How does a small protein hold on to a largely helical surface where oily side chains lie among charges and polar backbone atoms? It must cover the hydrophobic groups without stranding the polar ones away from water. Here a nanobody faces that problem on an EthD domain-containing protein from Alphaproteobacteria.

The target: MPIRSVTLGLALCTISQAYAAPPVSTQNAPAAGPVTVEYYYRVRWGAMDEFLRLYRKNHEPILREMKKAGWITRIEERQPFTHMAGGQRWDIRVTIVYRDAESAVGAGGRYDEAALAVTQRLYPDGTALALEEAKRFSLIEEHWDVVVKPVSAD

The starting nanobody: EVQLVESGGGVVQPGGSLRLSCAASGFTSSFGYEYWYRQAAGIERELIASISSDGNAAYVDSVKGRFTISRDNSENTMYLQMNSLRAEDTGLYYCAKNNAKTIKEFLFGGPDFLVWGQGTLVTVSS

The predicted pose of the binder on its target:
């Protein structure tokens, strides 16, 4: 799931401005708050160490730069402490809090431009990155995500 | 409507060469990395090479120096030149292409955006 299908155009302006999150909207829109997404991975048996190695090498640094730039406010990674049975098993959950809905689920916007710029800076050999990420993807049995919200307290 | 069609598989003796082709149609991706995979009987599919739209290539160690991935952007076709073939290179060869349109789709949804060909059989036998 998109993860929405949209084309990101490359920005040719100054890099420091291209990937920094803009100030929070001065319009003060009451519906535009942080958005939390939980990403779940079920990894093939015996492949968790290699999955984590590739994740930490090729994916996590991008997320940390996006957090440093203000697009992401929190990243949390969890594993089950106890064992989960059957088709409900997940082996790693990544929780990301995005500053706003556009960053979390929008496409072709400033988040995507910034993430592309960060990716290109960290991994100038994009084909080598693509090869290793394709390897990491081959270790996944299933993955999914859920946008979540607090239970209302009223 | 997005499609990949492999061709060029066949029977070859050890030490021989084959050239595989993968014709792509219907893709509009900004992250159009393409890949060759292979699968021997009873084994999981193995990634062997990747290529960017501008022709930059990367390989796993087992094929470096023997295989060359390339593409012709005017024909939307990727190639795998396989030299110095060995019995262990026998298998079904699949091309795959990423159809992700944003970096977020590429990073989080990568496998979901791979489109696969049907496979072409390579047999290396003495």
């Amino acid at each position: 799931m998109p993860i929405r299908s949209v084309t990101l155009g490359l920005a040719l302006c100054t890099i420091s401005q291209a990937y920094a999150a803009p100030p929070v909207s001065t319009q003060n829109a009451p519906a535009a708050g942080p958005v939390t997404v939980e990403y779940y991975y079920r990894v093939r048996w015996g492949a968790m160490d290699e999955f984590l190695r590739l994740y930490r090498k090729n994916h996590e640094p991008i997320l940390r730069e996006m957090k440093k730039a203000g697009w992401i406010t929190r990243i949390e990674e969890r594993q089950p402490f106890t064992h989960m049975a059957g088709g409900q098993r997940w082996d790693i959950r990544v929780t990301i809090v995005y500053r706003d809905a556009e960053s979390a689920v929008g496409a072709g916007g400033r988040y995507d431009e910034a993430a592309l710029a960060v990716t290109q800076r960290l991994y100038p050999d994009g084909t080598a990155l693509a090869l290793e990420e394709a390897k990491r993807f081959s270790l996944i049995e299933e993955h999914w995500d859920v946008v979540v919200k607090p239970v209302s307290a009223d | 409507e997005v499609q990949l069609v492999e061709s060029g598989g066949g029977v070859v003796q050890p030490g021989g060469s084959l050239r595989l082709s993968c014709a792509a149609s219907g893709f509009t991706s900004s992250f159009g990395y393409e890949y060759w995979y292979r699968q021997a009987a009873g084994i999981e599919r193995e990634l062997i090479a990747s290529i960017s739209s501008d022709g930059n290539a990367a390989y796993v160690d087992s094929v470096k120096g023997r295989f060359t991935i390339s593409r012709d952007n005017s024909e939307n076709t990727m190639y795998l030149q396989m030299n110095s073939l060995r019995a262990e290179d026998t298998g079904l060869y699949y091309c795959a292409k990423n159809n992700a349109k944003t970096i977020k789709e590429f990073l989080f949804g990568g496998p979901d955006f791979l489109v696969w060909g049907q496979g072409t059989l390579v047999t290396v036998s003495s």

All structures and binding outcomes here are computed, and none has been measured. Numbering runs sequentially along each chain, without an antibody scheme. Each step mutates the baseline, the best nanobody so far.

Is the nanobody predicted to bind less or more avidly with S to R at position 30, I to L at 103, F to Y at 106 and F to R at 113? Far less avidly. In the baseline, its I103 lies against target D112, A115 and L116, and its F106 against target A130. The variant cannot be placed reliably, and no single mutation can be blamed.

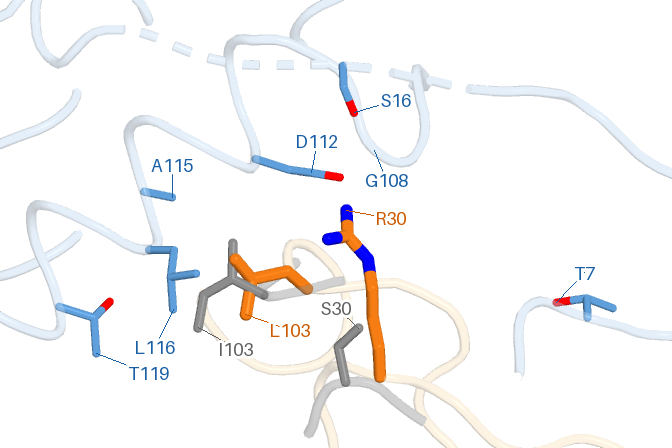
I to L at 103 and S to R at 30 (old side chains gray, new orange), with target D112, A115 and L116 in blue. Throughout, dashed lines are the polar contacts of just the one model drawn; the text counts only contacts that most of the models share.

In what direction, if any, does S to N at position 53 move predicted binding? It stays about level. Neither side chain at this CDR2 position keeps contact with the target, and the baseline stands.

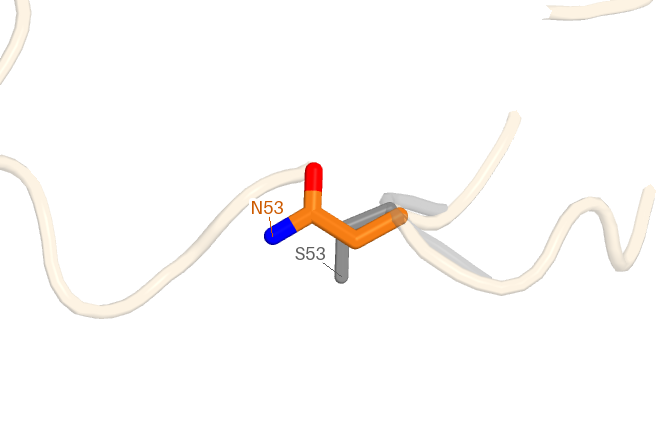
S to N at 53, with no target residue near enough to draw.

Weaker or stronger: the binder with Y to T at position 35 and F to V at 108? Much weaker, by prediction, with no dependable pose. Binder Y35 ordinarily covers target A130 and A134, while F108 nestles among target Y39, H59, L63 and I96. Smaller side chains probably leave one or both surfaces unfilled.

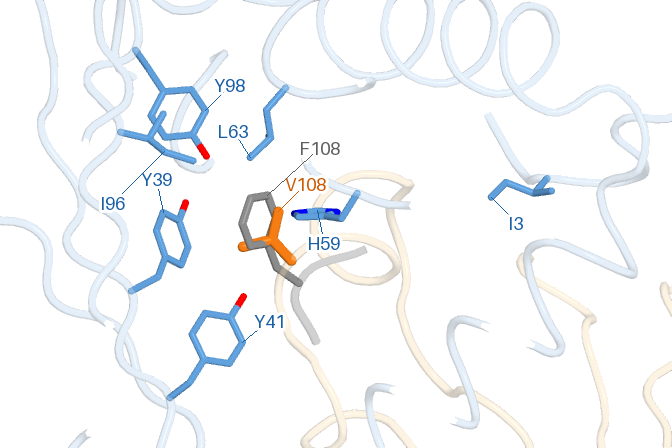
F to V at 108, with target Y39, H59, L63 and I96.

Is I to L at position 103, with E to D at 105, deleterious to modelled binding? Yes, severely. Leucine keeps target A115 and L116 but loses target D112, while neither acid at 105 has a lasting partner. Isoleucine's branching may fit this helix better, though so small a contact change hardly explains the loss.

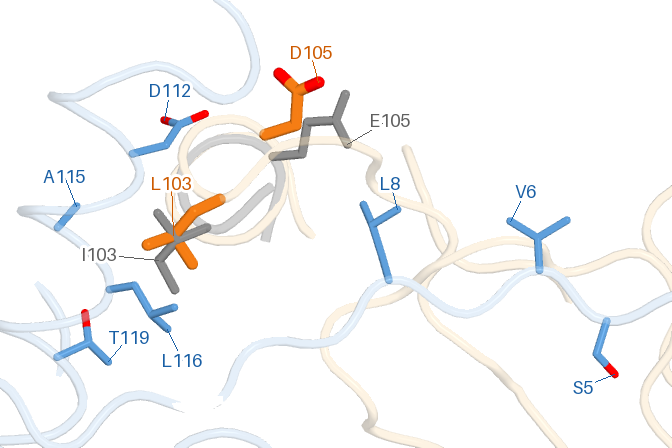
I to L at 103 and E to D at 105, with target D112, A115 and L116.

With S to G at position 52 and L to F at 114, should we expect less or more avid binding? More avid, and both mutations enter the baseline. Position 52 only grazes target T127 either way. Binder F114, however, reaches target A134 and F137, where leucine had no regular contact. The added hydrophobic packing plausibly helps, although the mutations are not tested apart.

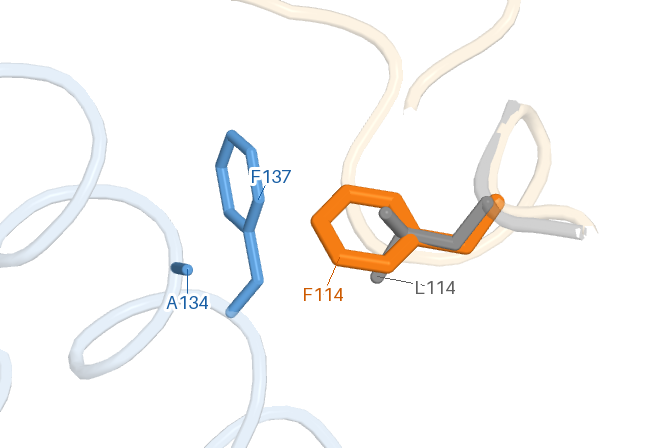
L to F at 114, with target A134 and F137.

Which way, if any, do Y to I at position 35 and F to W at 114 move computed binding? Downward. Tryptophan keeps the same partners, while isoleucine trades target A130 for L131, which binder A58 stops touching. Binder K104 gains a salt bridge to target D112, apparently too little to compensate.

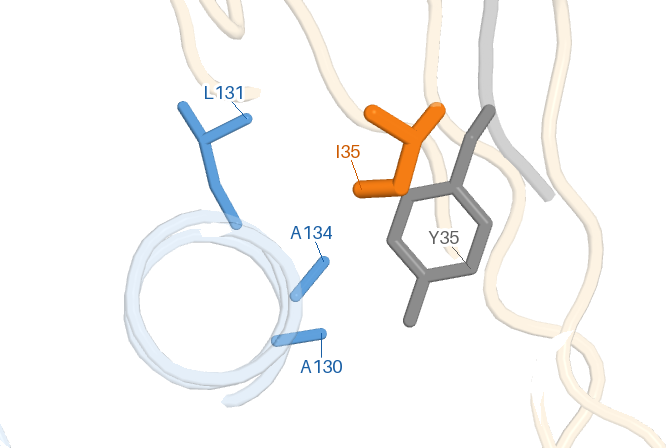
Y to I at 35, with target A130, L131 and A134.

Is the binder weaker or stronger with S to K at position 50 and D to E at 112? Far weaker in the prediction, which finds no trustworthy pose. Binder S50 hydrogen-bonds to the backbone of target T127 and rests against L131, a spot that may have no room for a long, charged lysine. The binder's own D112 merely brushes target H143.

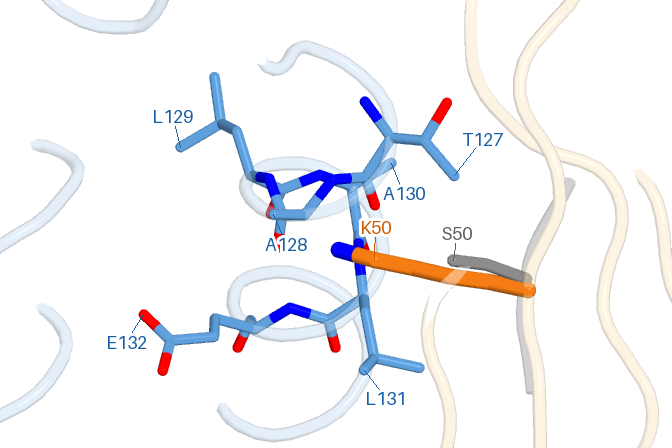
S to K at 50, laid onto the earlier design's pose, with target T127 and L131.

Are F to Y at position 108 and G to D at 110 deleterious to predicted binding? No, they are roughly neutral, and the baseline stays. The ring at 108 keeps target Y39, leaves H59, L63 and I96, and lies against H143 and D145, hydrogen-bonding to the latter. Binder D110 finds no partner, and P111 loses target F137. The new contacts may offset the lost packing.

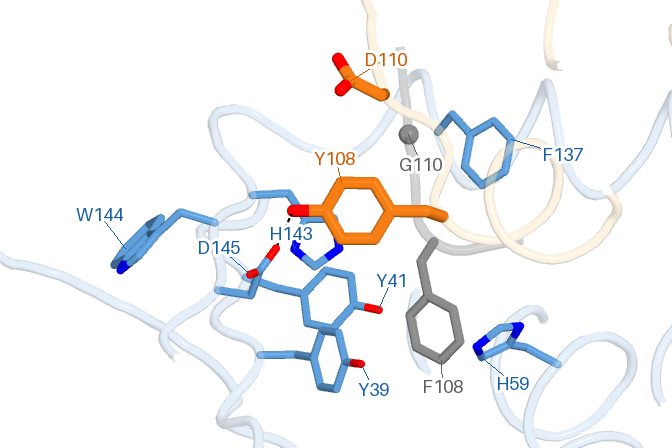
F to Y at 108 and G to D at 110, with target Y39, H143 and D145.

Can you tell whether modelled binding is less or more avid with Y to Q at position 33, N to L at 56, K to Y at 104 and F to M at 106? Far less avid, without a convincing pose. In the baseline, Y33 hydrogen-bonds to the backbone of target G126, N56 to target D125, and K104 to the backbone of target S103, A104 and G106, while F106 touches target A130. Lysine's ammonium group suits backbone oxygens, but any of these replacements could be costly.

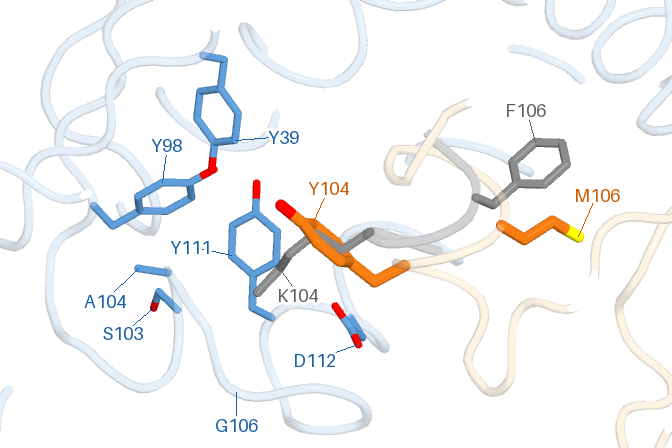
K to Y at 104 and F to M at 106, with target S103, A104, G106 and Y111.

Where, if anywhere, do S to F at position 50 and A to S at 57 take predicted binding? Sharply downward, and the pose becomes uncertain. Binder A57 only skims target T127, so suspicion again falls on S50. A neutral ring now accompanies the same failure as lysine, suggesting crowding or a lost hydrogen bond.

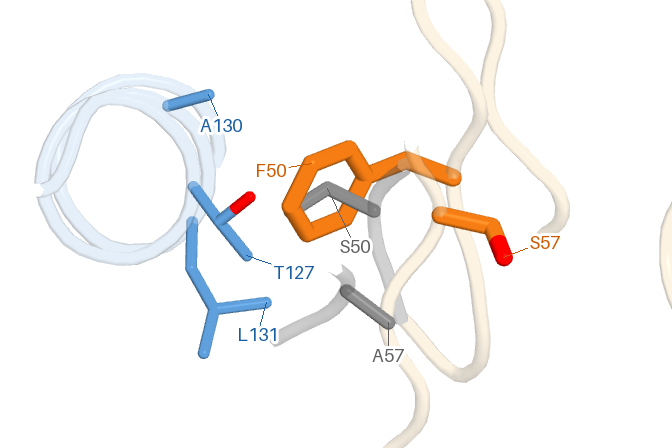
S to F at 50 and A to S at 57, with target T127, A130 and L131.

Weaker or stronger: L to I at position 107 with G to A at 110? Weaker, as computed. Residue 107 moves from target I62 to H59, and alanine meets target S5 and F137. The pose shifts, with binder I103 losing target T119 and F106 losing target A130. Branching near the backbone, or giving up flexible glycine, may reshape CDR3.

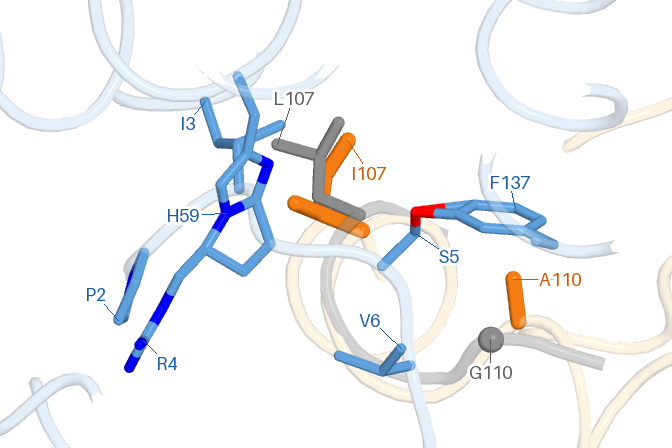
L to I at 107 and G to A at 110, with target S5, H59 and F137.

Does N to D at position 56 harm predicted binding? No, it is about neutral, and it is not kept. Aspartate adds a hydrogen bond to target T127 but brings its negative charge close to target D125, formerly a hydrogen-bond partner. These effects may cancel. Binder P111 also slips off target F137.

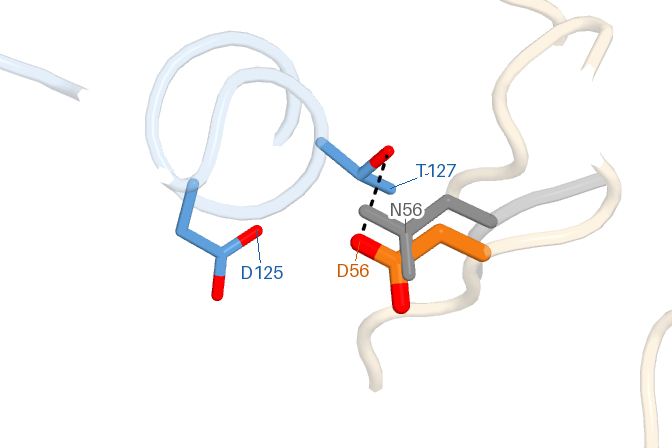
N to D at 56, with target D125 and T127.

Would you expect less or more avid binding from S to R at position 30, G to D at 32, N to S at 56 and N to F at 98? More avid, says the prediction, and all four join the baseline. Binder R30 now leans on target L116, and F98 on target F137. Binder S56 hydrogen-bonds to target T127 but releases D125, while binder D32 has no steady partner. Elsewhere, binder Y35 gains a hydrogen bond to the backbone of target A130, K104 a salt bridge to target D112, and F106 contact with target L129. Broader coverage probably helps, though the credit cannot be divided.

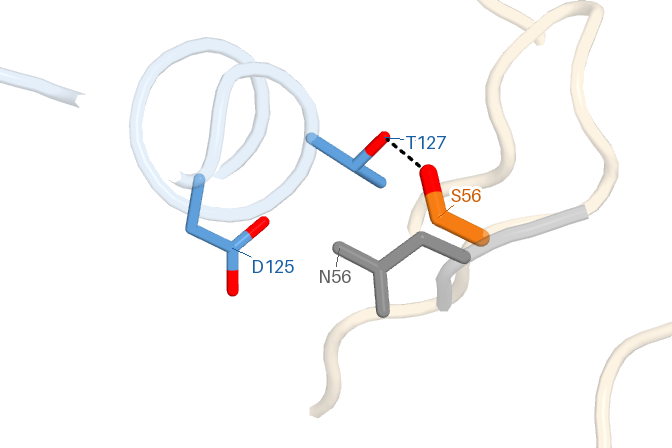
N to S at 56, with target D125 and T127.

In what direction, if any, does computed binding move with S to H at position 50, I to S at 51, T to I at 102 and I to N at 103? Steeply downward, leaving no credible pose. Binder I51 and T102 scarcely meet the target. Likelier causes are another large residue at 50 and a polar amide replacing I103 against target A115, L116 and T119.

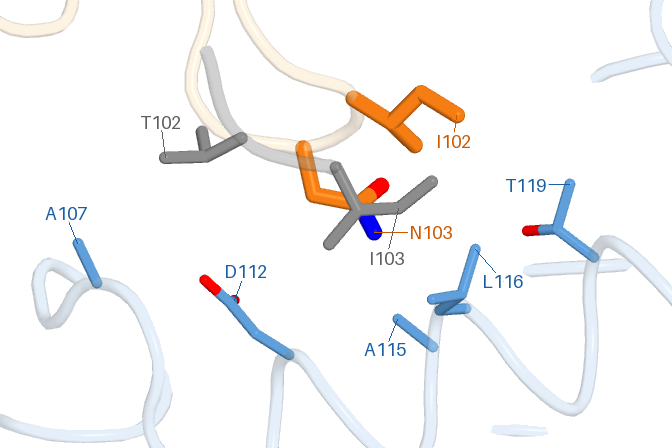
I to N at 103 and T to I at 102, laid onto the earlier design's pose, with target A107, D112, A115 and L116.

Weaker or stronger: the binder with F to R at position 113? Stronger, by prediction, and it becomes the baseline. Neither residue holds a target contact, so the contacts do not explain the gain. This mutation also appears in the first step, a reminder that a failed group can contain a change that is useful in another setting.

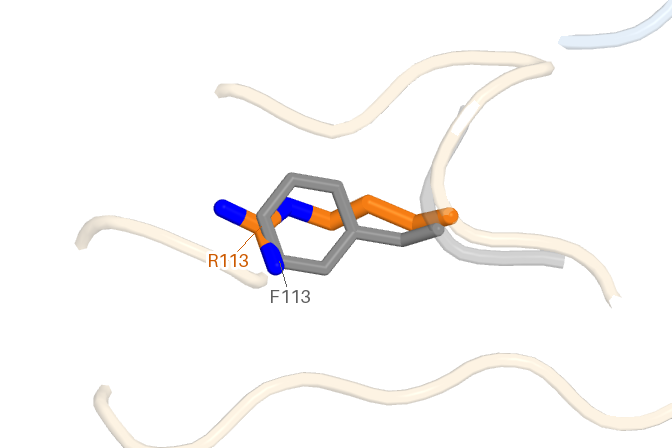
F to R at 113, with no target residue near enough to draw.

Are Y to M at position 59 and F to W at 106 deleterious to modelled binding? Yes, and neither is kept. Position 59 still grazes target L131, tryptophan retains target L129 and A130, and binder V60 even gains contact with L131. The contacts leave this loss unexplained.

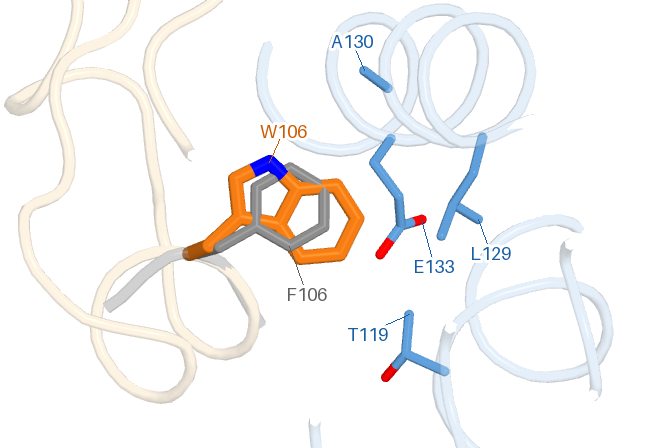
F to W at 106, with target L129 and A130.

The best design carries R30, D32, G52, S56, F98, R113 and F114, and is predicted to bind far better than the start, through a confidently modelled interface: EVQLVESGGGVVQPGGSLRLSCAASGFTSRFDYEYWYRQAAGIERELIASIGSDGSAAYVDSVKGRFTISRDNSENTMYLQMNSLRAEDTGLYYCAKFNAKTIKEFLFGGPDRFVWGQGTLVTVSS

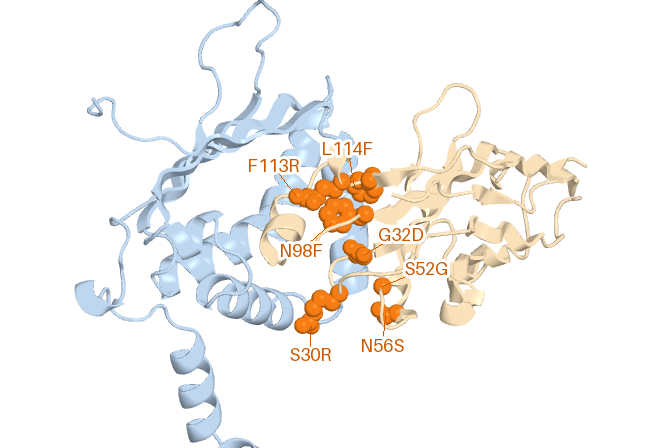
The whole final complex, target pale blue and binder pale orange, with side chains that differ from the start as orange spheres.

What, then, does this target want? The predictions favor a CDR3 with closely fitted hydrophobic side chains: isoleucine at 103 against target A115 and L116, leucine at 107 against target I62, and an aromatic ring at 108 beside target Y39. Phenylalanine suits 106, over target L129 and A130, and also 98 and 114, around target F137. Binder Y33 and Y35 cover the helix around target A130, while R30 and F31 rest on target L116.

For polar contacts, the predictions favor lysine at 104, meeting the target's backbone and D112, a small serine at 50, and a hydrogen-bonding residue at 56, both beside target T127. They also prefer arginine to phenylalanine at 113, without a visible partner. They discourage bulk at 50, smaller residues at 35, tryptophan at 106 or 114, and even conservative swaps at 103 and 107, although each of these warnings rests on mutations made in combination.